Student: The target is a NifU family protein from Erysipelotrichaceae.

Target sequence: MNEKKVEKVLDKIRPYIQRDGGDVTLDHLQDDIAYVRFHGACVGCMSLDATFYGGIRDLLLEELPQLRDVRIISDNMY

Starting antibody Fv, numbered sequentially along each chain: VH: EVQLEQSGAELMKPGASVKISCKATGYTSRANIIEWIKQRPGHSLEWIGEIILILGAAYYNEKVKGKVTFTADASSNTAYMQLSSLTSEDSAVYYCARDIGSNIYWGQGTTLTVSS VL: DIELTQSPATLSVTPGDSVSLSCRASQSVDDDLHWYQQKSHESPRLLIKYASELASGIPSRFSGSGSGTDFTLSINSVETEDFGVYFCQQDLRPPYTFGGGTKLDIK

A model of the two together, with the target as the first chain:
């Protein structure tokens, strides 16, 4: 699995996240598992819940069938 | 296998609006990014934009500013493209496409004819 | 916008000839360059994805090469079913763009 291909898909969703003051990055790729990190002041205060993160996970897995999994890394302790 | 089924041909008058649909079916149909492409007779293909169905997030080619609106019904895996204020320059075949894995899947095309 | 220039505009060949079609980008598109075939009254059909990856169900007489700005689609021993128009497309940067096409014609 190529990090460039993961980043290409993330670039499509990043403007949507940035509109609300956040950001999204690929933290790392290991064993065909993409570890995706959400950042910004609104990570804990937006309507970003398990359903939204699940939707992003599903999007990445659909767009990149070679991925085994996508895991969301949160900077917040909540 | 992914299949894209588009709505049928449209014959419209100048100034009207039209809505074209693209329904995705197959294993990967739920979380989709759908591309929209225009082809006028005798011309190359022109990217109109894309919509991320589950987010409702639409991104447009600057050249279609104010002409095109994308919407989606994620529960039915259907993307819609509305064209407004139709002119003869909007007469074209419109395709939806799905870039996934090792392939790029294309709908059958929707022919729009704008005639006075 | 990234402009894709295809050459030649028309290429006339007989079945059995081998041909090469050129696509040049105005700036690097890495390997995010795809090739399509379009026959009259049909949707585009993907031939080559990512410059050189043969799409599923495409005959091995088709091949792609290149990276950056200069790309080539090659057809070894053209068959009568290969006549039509060929397009390159980049999707590295929006707006995604297509070349003007090369018409492969019988002569």
């Amino acid at each position: 699995m190529n990090e460039k291909k993961v980043e290409k898909v993330l670039d499509k969703i990043r403007p949507y996240i940035q509109r609300d003051g956040g950001d999204v990055t690929l933290d790392h790729l290991q064993d065909d598992i993409a570890y995706v990190r959400f950042h910004g002041a609104c990570v804990g205060c937006m309507s970003l819940d398990a359903t939204f993160y699940g939707g992003i996970r599903d999007l990445l897995l659909e767009e990149l069938p070679q991925l085994r999994d996508v895991r969301i890394i949160s900077d917040n302790m909540y | 296998e992914v299949q894209l089924e588009q709505s049928g041909a449209e014959l419209m008058k100048p100034g009207a609006s039209v809505k074209i649909s693209c329904k995705a079916t197959g294993y990967t149909s739920r979380a989709n990014i759908i591309e929209w492409i225009k082809q006028r007779p005798g011309h190359s293909l022109e990217w109109i934009g894309e919509i991320i169905l589950i987010l409702g997030a639409a991104y447009y080619n600057e050249k279609v500013k104010g002409k095109v609106t994308f919407t989606a019904d994620a529960s039915s895996n259907t993307a819609y493209m509305q064209l407004s204020s139709l002119t003869s320059e909007d007469s074209a075949v419109y395709y939806c496409a799905r870039d996934i894995g090792s392939n790029i899947y294309w709908g059958q095309g929707t022919t729009l004819t704008v005639s006075s | 916008d990234i402009e894709l220039t295809q050459s030649p505009a028309t290429l006339s060949v007989t079945p059995g000839d081998s041909v090469s079609l050129s696509c040049r980008a105005s700036q690097s598109v890495d390997d995010d360059l795809h090739w399509y075939q379009q026959k009259s009254h049909e949707s585009p059909r993907l031939l080559i994805k990512y410059a050189s990856e043969l799409a599923s169900g495409i005959p091995s007489r088709f091949s792609g090469s290149g990276s950056g700005t200069d790309f080539t689609l090659s057809i070894n021993s053209v068959e009568t079913e290969d006549f039509g128009v060929y397009f390159c497309q980049q999707d590295l940067r929006p707006p995604y763009t297509f070349g003007g096409g090369t018409k492969l014609d019988i002569k």

Tutor: All structures and binding outcomes here are computational predictions, not measurements.

Student: With H: and L: marking the binder's chains and target residues unprefixed, what do H:I33P, H:N103V, L:D30S and L:D32Y do?

Tutor: The design is predicted to bind much more weakly. In the parent, H:I33 rests against K12, L59 and E63, L:D30 and L:D32 form salt bridges with K4 and K8 respectively, and H:N103 has no lasting contact. The variant cannot be placed reliably, so lost charge pairing or a loop distorted by proline are only possibilities.

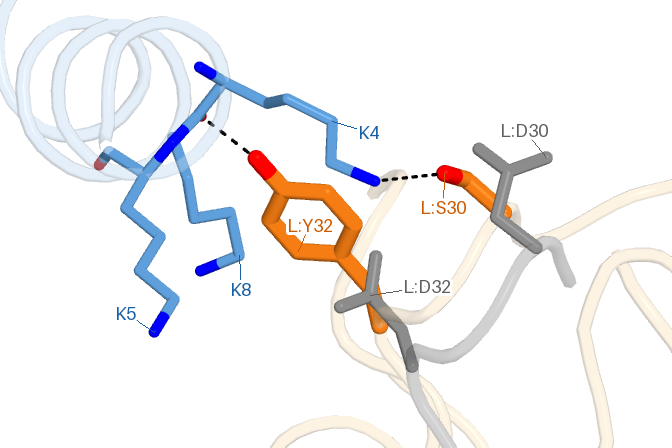
L:D32Y and L:D30S near K4, K5 and K8, with old side chains gray, new ones orange and target residues blue. These views use one predicted model apiece and draw its polar contacts as dashes; some don't hold up in repeat predictions, and the text doesn't count them.

Student: Back on the starting design, what about H:G101R with L:D32Y?

Tutor: Predicted binding is reduced. The arginine only grazes E62, E63 and P65, adding little over glycine. The tyrosine lies against K8 but cannot replace aspartate's charge, and the salt bridge from H:E35 to K12 also disappears.

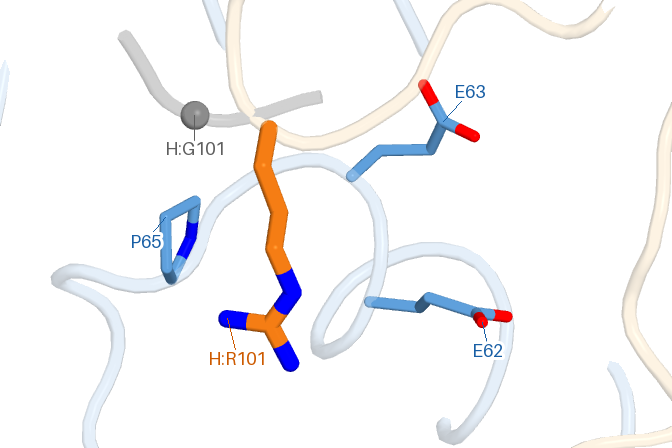
H:G101R beside E62, E63 and P65.

Student: And H:S29G with H:I52Y?

Tutor: That pair is predicted to be strongly deleterious. H:S29 only skims E62, whereas H:I52 sits against K12 and L59. A bulky ring may not fit there, but no dependable pose is available to check.

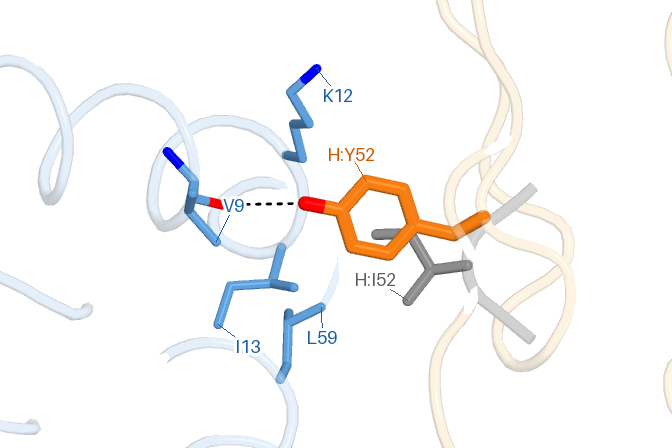
H:I52Y among V9, K12, I13 and L59.

Student: What if the step is just L:D30S and L:D32Y?

Tutor: It is predicted to be harmful. Serine hydrogen-bonds to K4, while tyrosine bonds to the K4 backbone and leans on K4 and K8. These neutral contacts apparently fail to repay the loss of the aspartates' salt bridges.

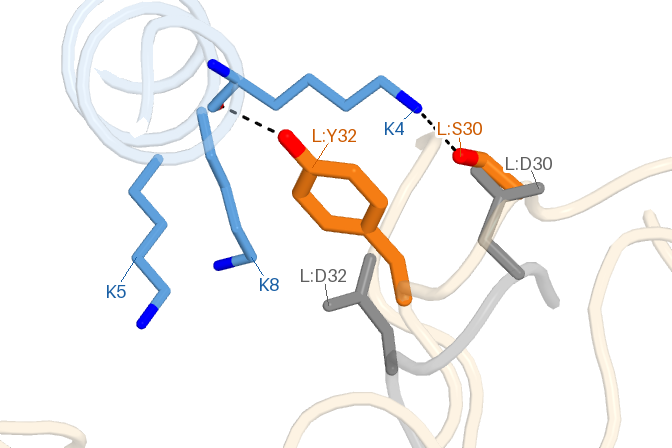
L:D32Y and L:D30S facing K4, K5 and K8.

Student: How do H:N32K and L:Y96K fare?

Tutor: The variant is predicted to bind more weakly. In the parent, H:N32 just brushes E62, and L:Y96 brushes K12. A lysine near K12 might be repelled, though the pose is too uncertain to say.

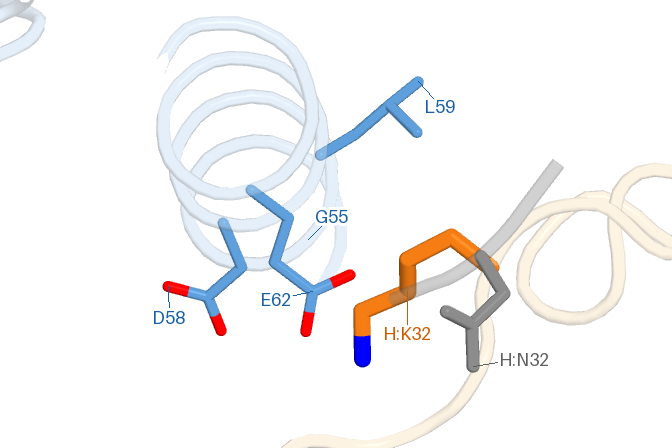
H:N32K near G55, D58, L59 and E62.

Student: What comes of H:I52V, H:G101R, L:D32Y and L:L92R together?

Tutor: This design is predicted to bind much more tightly and becomes the parent. The pose shifts. L:R92 forms a salt bridge with D11, where leucine had no stable contact, and L:Y32 gives up the K8 salt bridge to lie against K8 and hydrogen-bond to D11. H:V52 meets Y16 instead of K12 and L59, while H:R101 makes backbone-mediated hydrogen bonds with E62 and E63. These gains seem to outweigh losing the bridge from H:E35 to K12. H:G101R and L:D32Y were unfavorable as a pair, so one or both added edits probably matter.

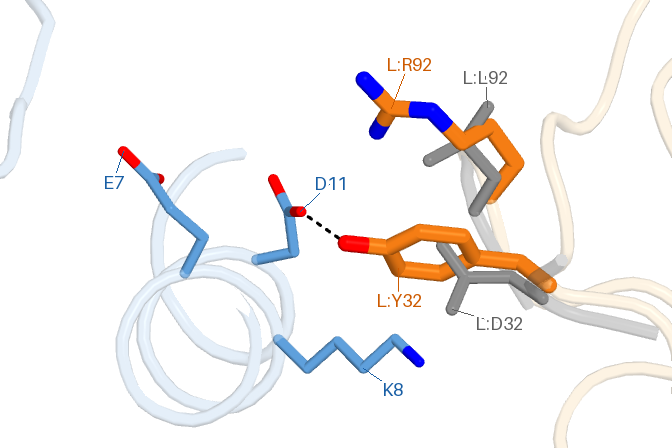
L:D32Y and L:L92R near E7, K8 and D11, with the old binder overlaid on the new pose.

Student: On this parent, what do H:I54V and H:I100Y do?

Tutor: Predicted binding is reduced. Tyrosine gains a hydrogen bond to E62, where isoleucine hardly reached E63, but H:Y27 and H:A31 lose their hold on E62. The shorter H:V54 keeps G55 and loses D58. The ring may displace contacts more than it adds them.

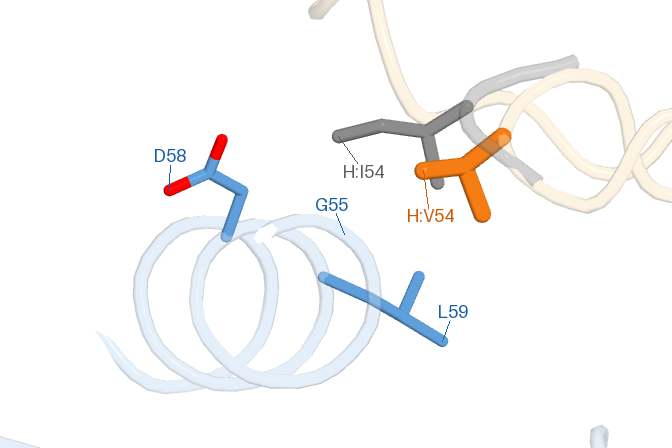
H:I54V beside G55, D58 and L59.

Student: What about H:I100R with L:P94M?

Tutor: The step is predicted to be neutral, so the parent stays. Arginine forms a salt bridge with E62, and methionine extends proline's P15 contact to Y16. Lost packing elsewhere, on D58, G55 and P15, may cancel those gains.

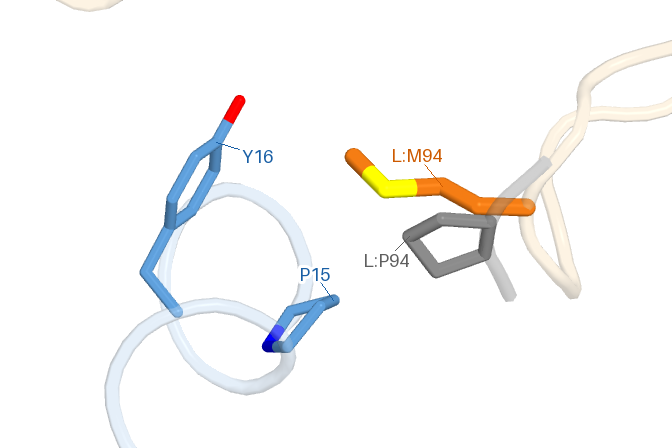
L:P94M next to P15 and Y16.

Student: And H:G56R with H:A58S?

Tutor: Predicted binding is unchanged, and neither edit is kept. H:G56 makes no sustained contact, and nor does its replacement. H:A58 hydrogen-bonds to R19 through its backbone, which serine can do equally well.

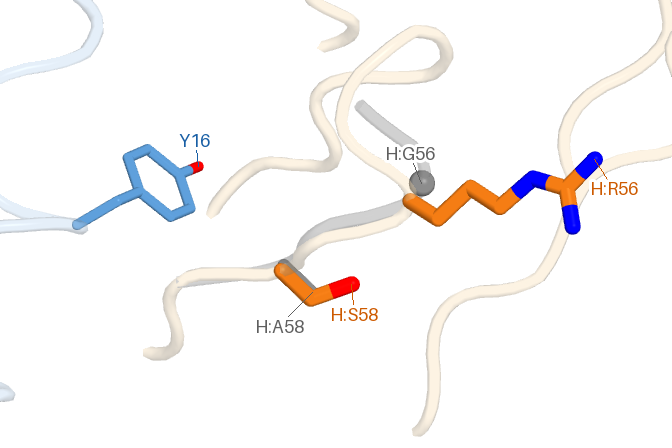
H:A58S and H:G56R with Y16.

Student: What happens with H:A31W and L:R92N?

Tutor: They are predicted to be very harmful. The pose shifts, with tryptophan against I13, F52, I56 and L59, where alanine touched L59 and E62. The short, neutral asparagine loses the D11 salt bridge, and H:I54 leaves G55 and D58. The new hydrophobic packing apparently cannot compensate, though either edit could be responsible.

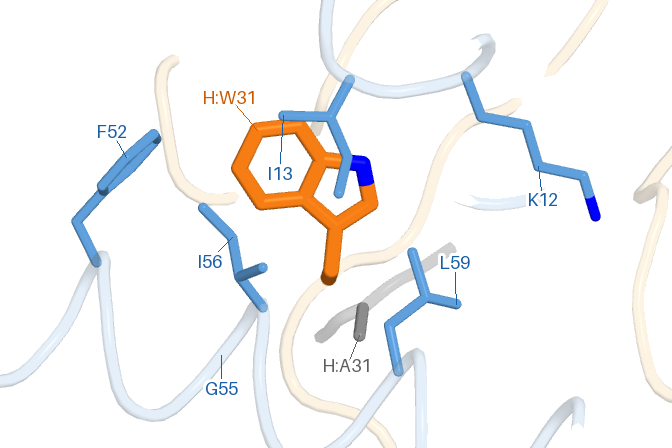
H:A31W among I13, F52, I56 and L59, with the old binder overlaid on the new pose.

Student: Suppose the edits are H:A31T, H:I54Y, H:Y59T and H:R101Y?

Tutor: Together they are predicted to be harmless, but they are not carried forward. In a shifted pose, H:T31 meets I13 and G55, and H:Y54 reaches D49, T51 and F52. H:T59 replaces ring packing with hydrogen bonds to Y16 and R19. H:Y101 loses the bond to E62, keeps its backbone bond to E63 and settles against K5, K8, V9 and L64. It looks like an even trade.

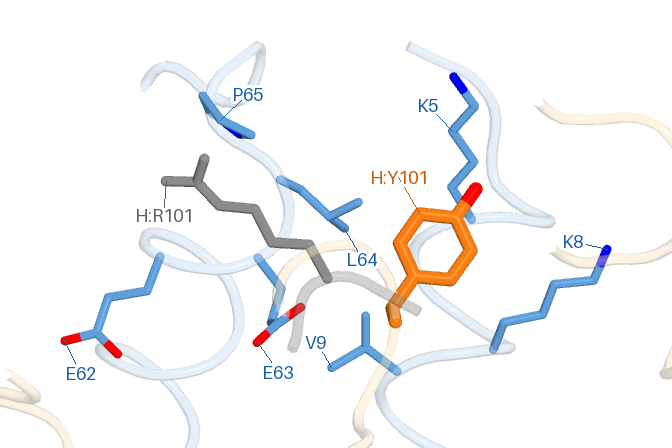
H:R101Y with K5, K8, V9 and E62 through P65.

Student: How about H:E50L, H:Y59S, H:R101L and L:R92K?

Tutor: Predicted binding is sharply reduced. The pose moves, and H:L50 meets K12 in place of glutamate's hydrogen bond to Y16. H:S59 loses the ring's packing on P15, Y16 and R19, and H:L101 swaps hydrogen bonds for packing on K5, K8, V9 and L64. L:K92 scarcely reaches D11, hinting that charge alone does not secure that contact.

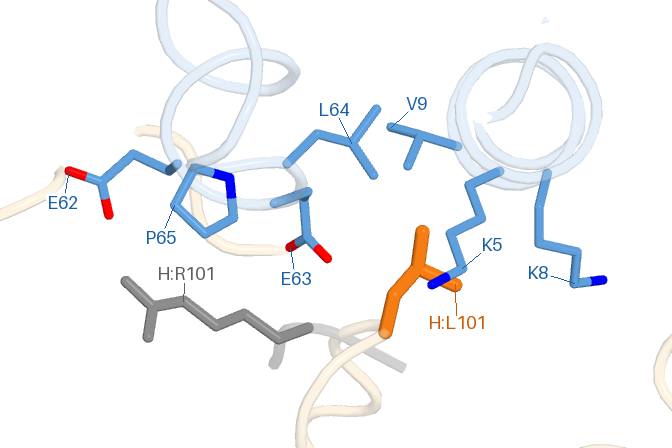
H:R101L with K5, K8, V9 and E62 through P65.

Student: What do H:S29D and L:D31E give?

Tutor: A design predicted to bind far more weakly. H:S29 lies at the edge of E62, where an acid could be repelled, and lengthening L:D31 could disturb its salt bridge with K8. Without a trustworthy pose, both ideas remain guesses.

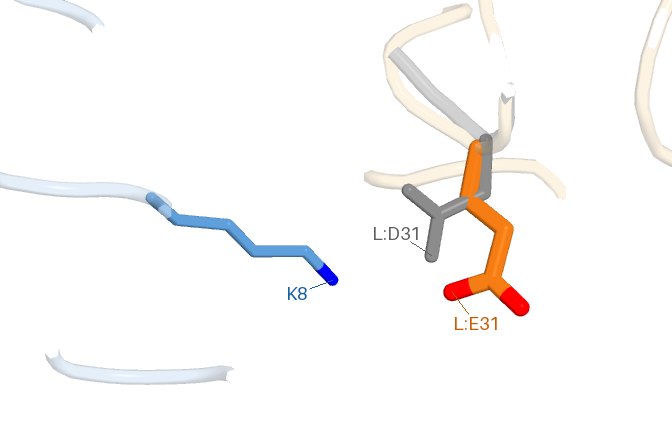
L:D31E near K8, with the variant overlaid on the parent's pose.

Student: And H:A31N with L:E53W?

Tutor: This step is predicted to be deleterious. Tryptophan lies on K5 and K8, where glutamate made little contact, but asparagine loosens alanine's fit against L59 and E62. H:A57 also leaves Y16, so heavy-chain losses may outweigh the gain.

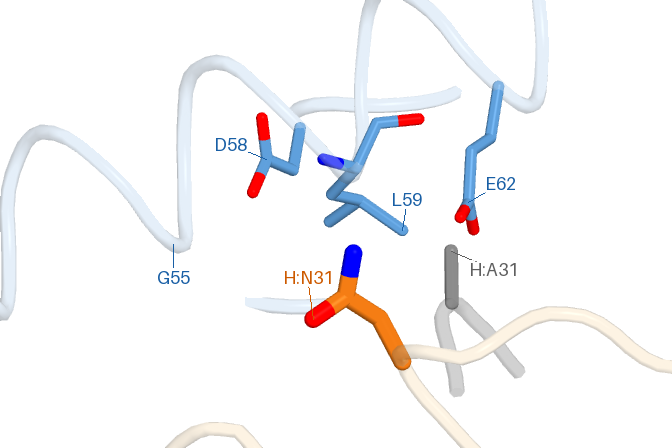
H:A31N near G55, D58, L59 and E62.

Student: What about H:N32D with H:I100R?

Tutor: Predicted binding is improved, making this the parent. Arginine replaces a marginal E63 contact with a salt bridge to E62, suiting this acidic patch, and H:I54 gains L59. H:D32 sits near the like-charged E63, where asparagine had no regular partner, so its contacts explain no benefit. Still, H:I100R was neutral alongside L:P94M and cannot take sole credit.

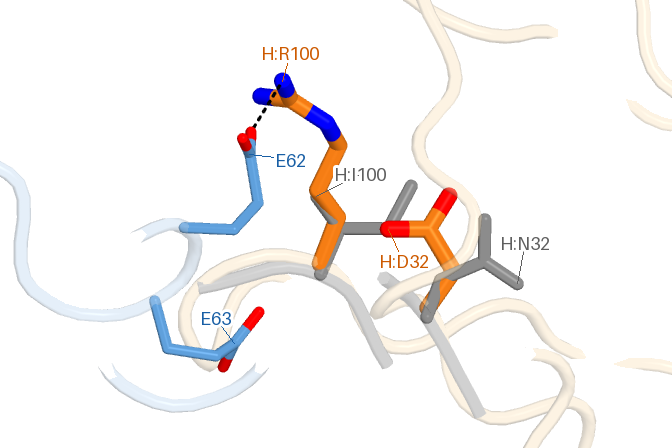
H:I100R and H:N32D beside E62 and E63.

Student: From there, how do L:S52D and L:P94M fare?

Tutor: The variant is predicted to bind more weakly. Neither L:S52 nor its replacement engages the target, and methionine touches P15 as proline does. H:I54 loses L59, but the contacts offer no clear explanation.

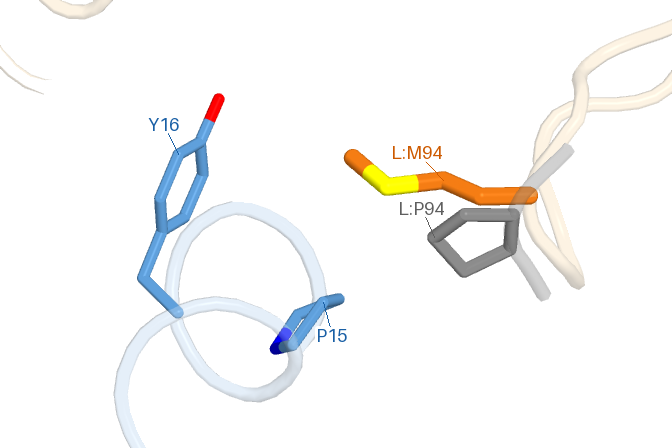
L:P94M with P15 and Y16.

Student: What follows from H:I54V, H:A58S, H:S102D and L:D91I?

Tutor: Predicted binding is unchanged, so the parent stands. H:D102 turns a hydrogen bond with K12 into a salt bridge, perhaps offset by H:V54 losing D58. H:S58 retains the backbone bond to R19, and L:I91, like the aspartate it replaces, has no persistent contact.

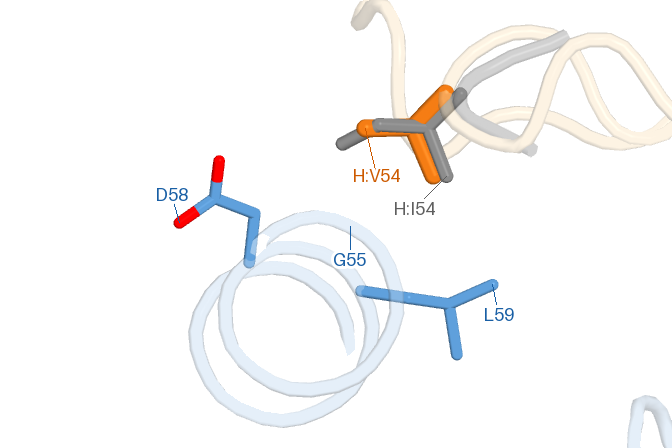
H:I54V near G55, D58 and L59.

Student: And H:I33N, H:R100Y, L:P94N and L:Y96F?

Tutor: They are predicted to be highly deleterious. H:Y100 hydrogen-bonds to E62 but forfeits the salt bridge. H:N33 trades packing on K12 for a bond to its backbone, L:N94 largely lets go of P15, and L:F96 stays out of contact. Lost charge pairing and nonpolar packing may both contribute.

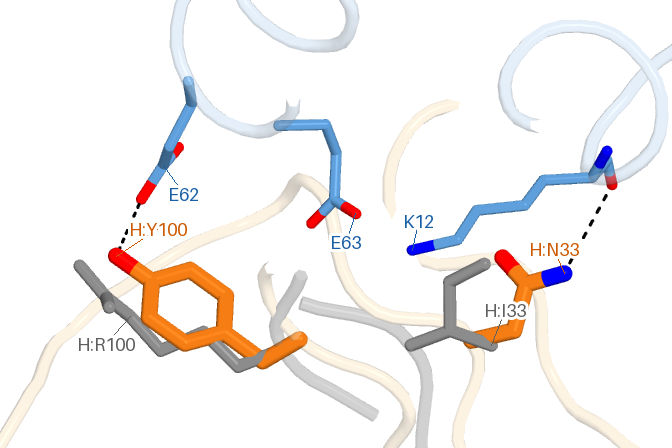
H:R100Y and H:I33N with K12, E62 and E63.

Student: Which design is best overall?

Tutor: The one carrying H:N32D, H:I52V, H:I100R, H:G101R, L:D32Y and L:L92R. It is predicted to bind much more tightly than the start, with a confidently modelled interface.

Its sequence: VH: EVQLEQSGAELMKPGASVKISCKATGYTSRADIIEWIKQRPGHSLEWIGEIVLILGAAYYNEKVKGKVTFTADASSNTAYMQLSSLTSEDSAVYYCARDRRSNIYWGQGTTLTVSS VL: DIELTQSPATLSVTPGDSVSLSCRASQSVDDYLHWYQQKSHESPRLLIKYASELASGIPSRFSGSGSGTDFTLSINSVETEDFGVYFCQQDRRPPYTFGGGTKLDIK

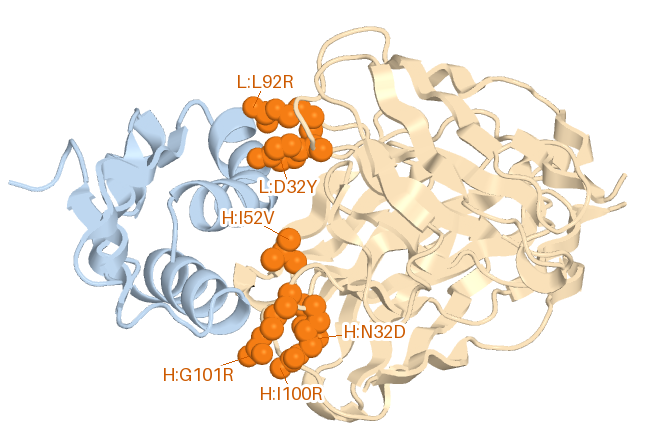
The final complex, with the target pale blue, the binder pale orange and side chains that differ from the start as orange spheres.

Student: So what does this target want from a binder?

Tutor: The predictions favor arginines facing its acids: H:R100 and H:R101 at E62 and E63, and L:R92 at D11, supported by L:Y32. Its lysines take acidic partners, L:D31 for K8 and H:D99 for K12. Around P15, Y16 and R19, the favored design combines aromatic H:Y59, compact nonpolar H:V52, H:A57 and L:P94, and hydrogen bonds from H:E50 and the H:A58 backbone. Small H:A31 and aliphatic H:I54 and H:L55 cover the helix from G55 to E62, while H:I33 rests on K12.

The predictions argue against trading salt bridges for neutral contacts with nothing in return, placing a large ring at H:A31 or H:V52, or putting asparagine where nonpolar side chains pack. Since every step combines edits, these preferences are inferences and may depend on the pose.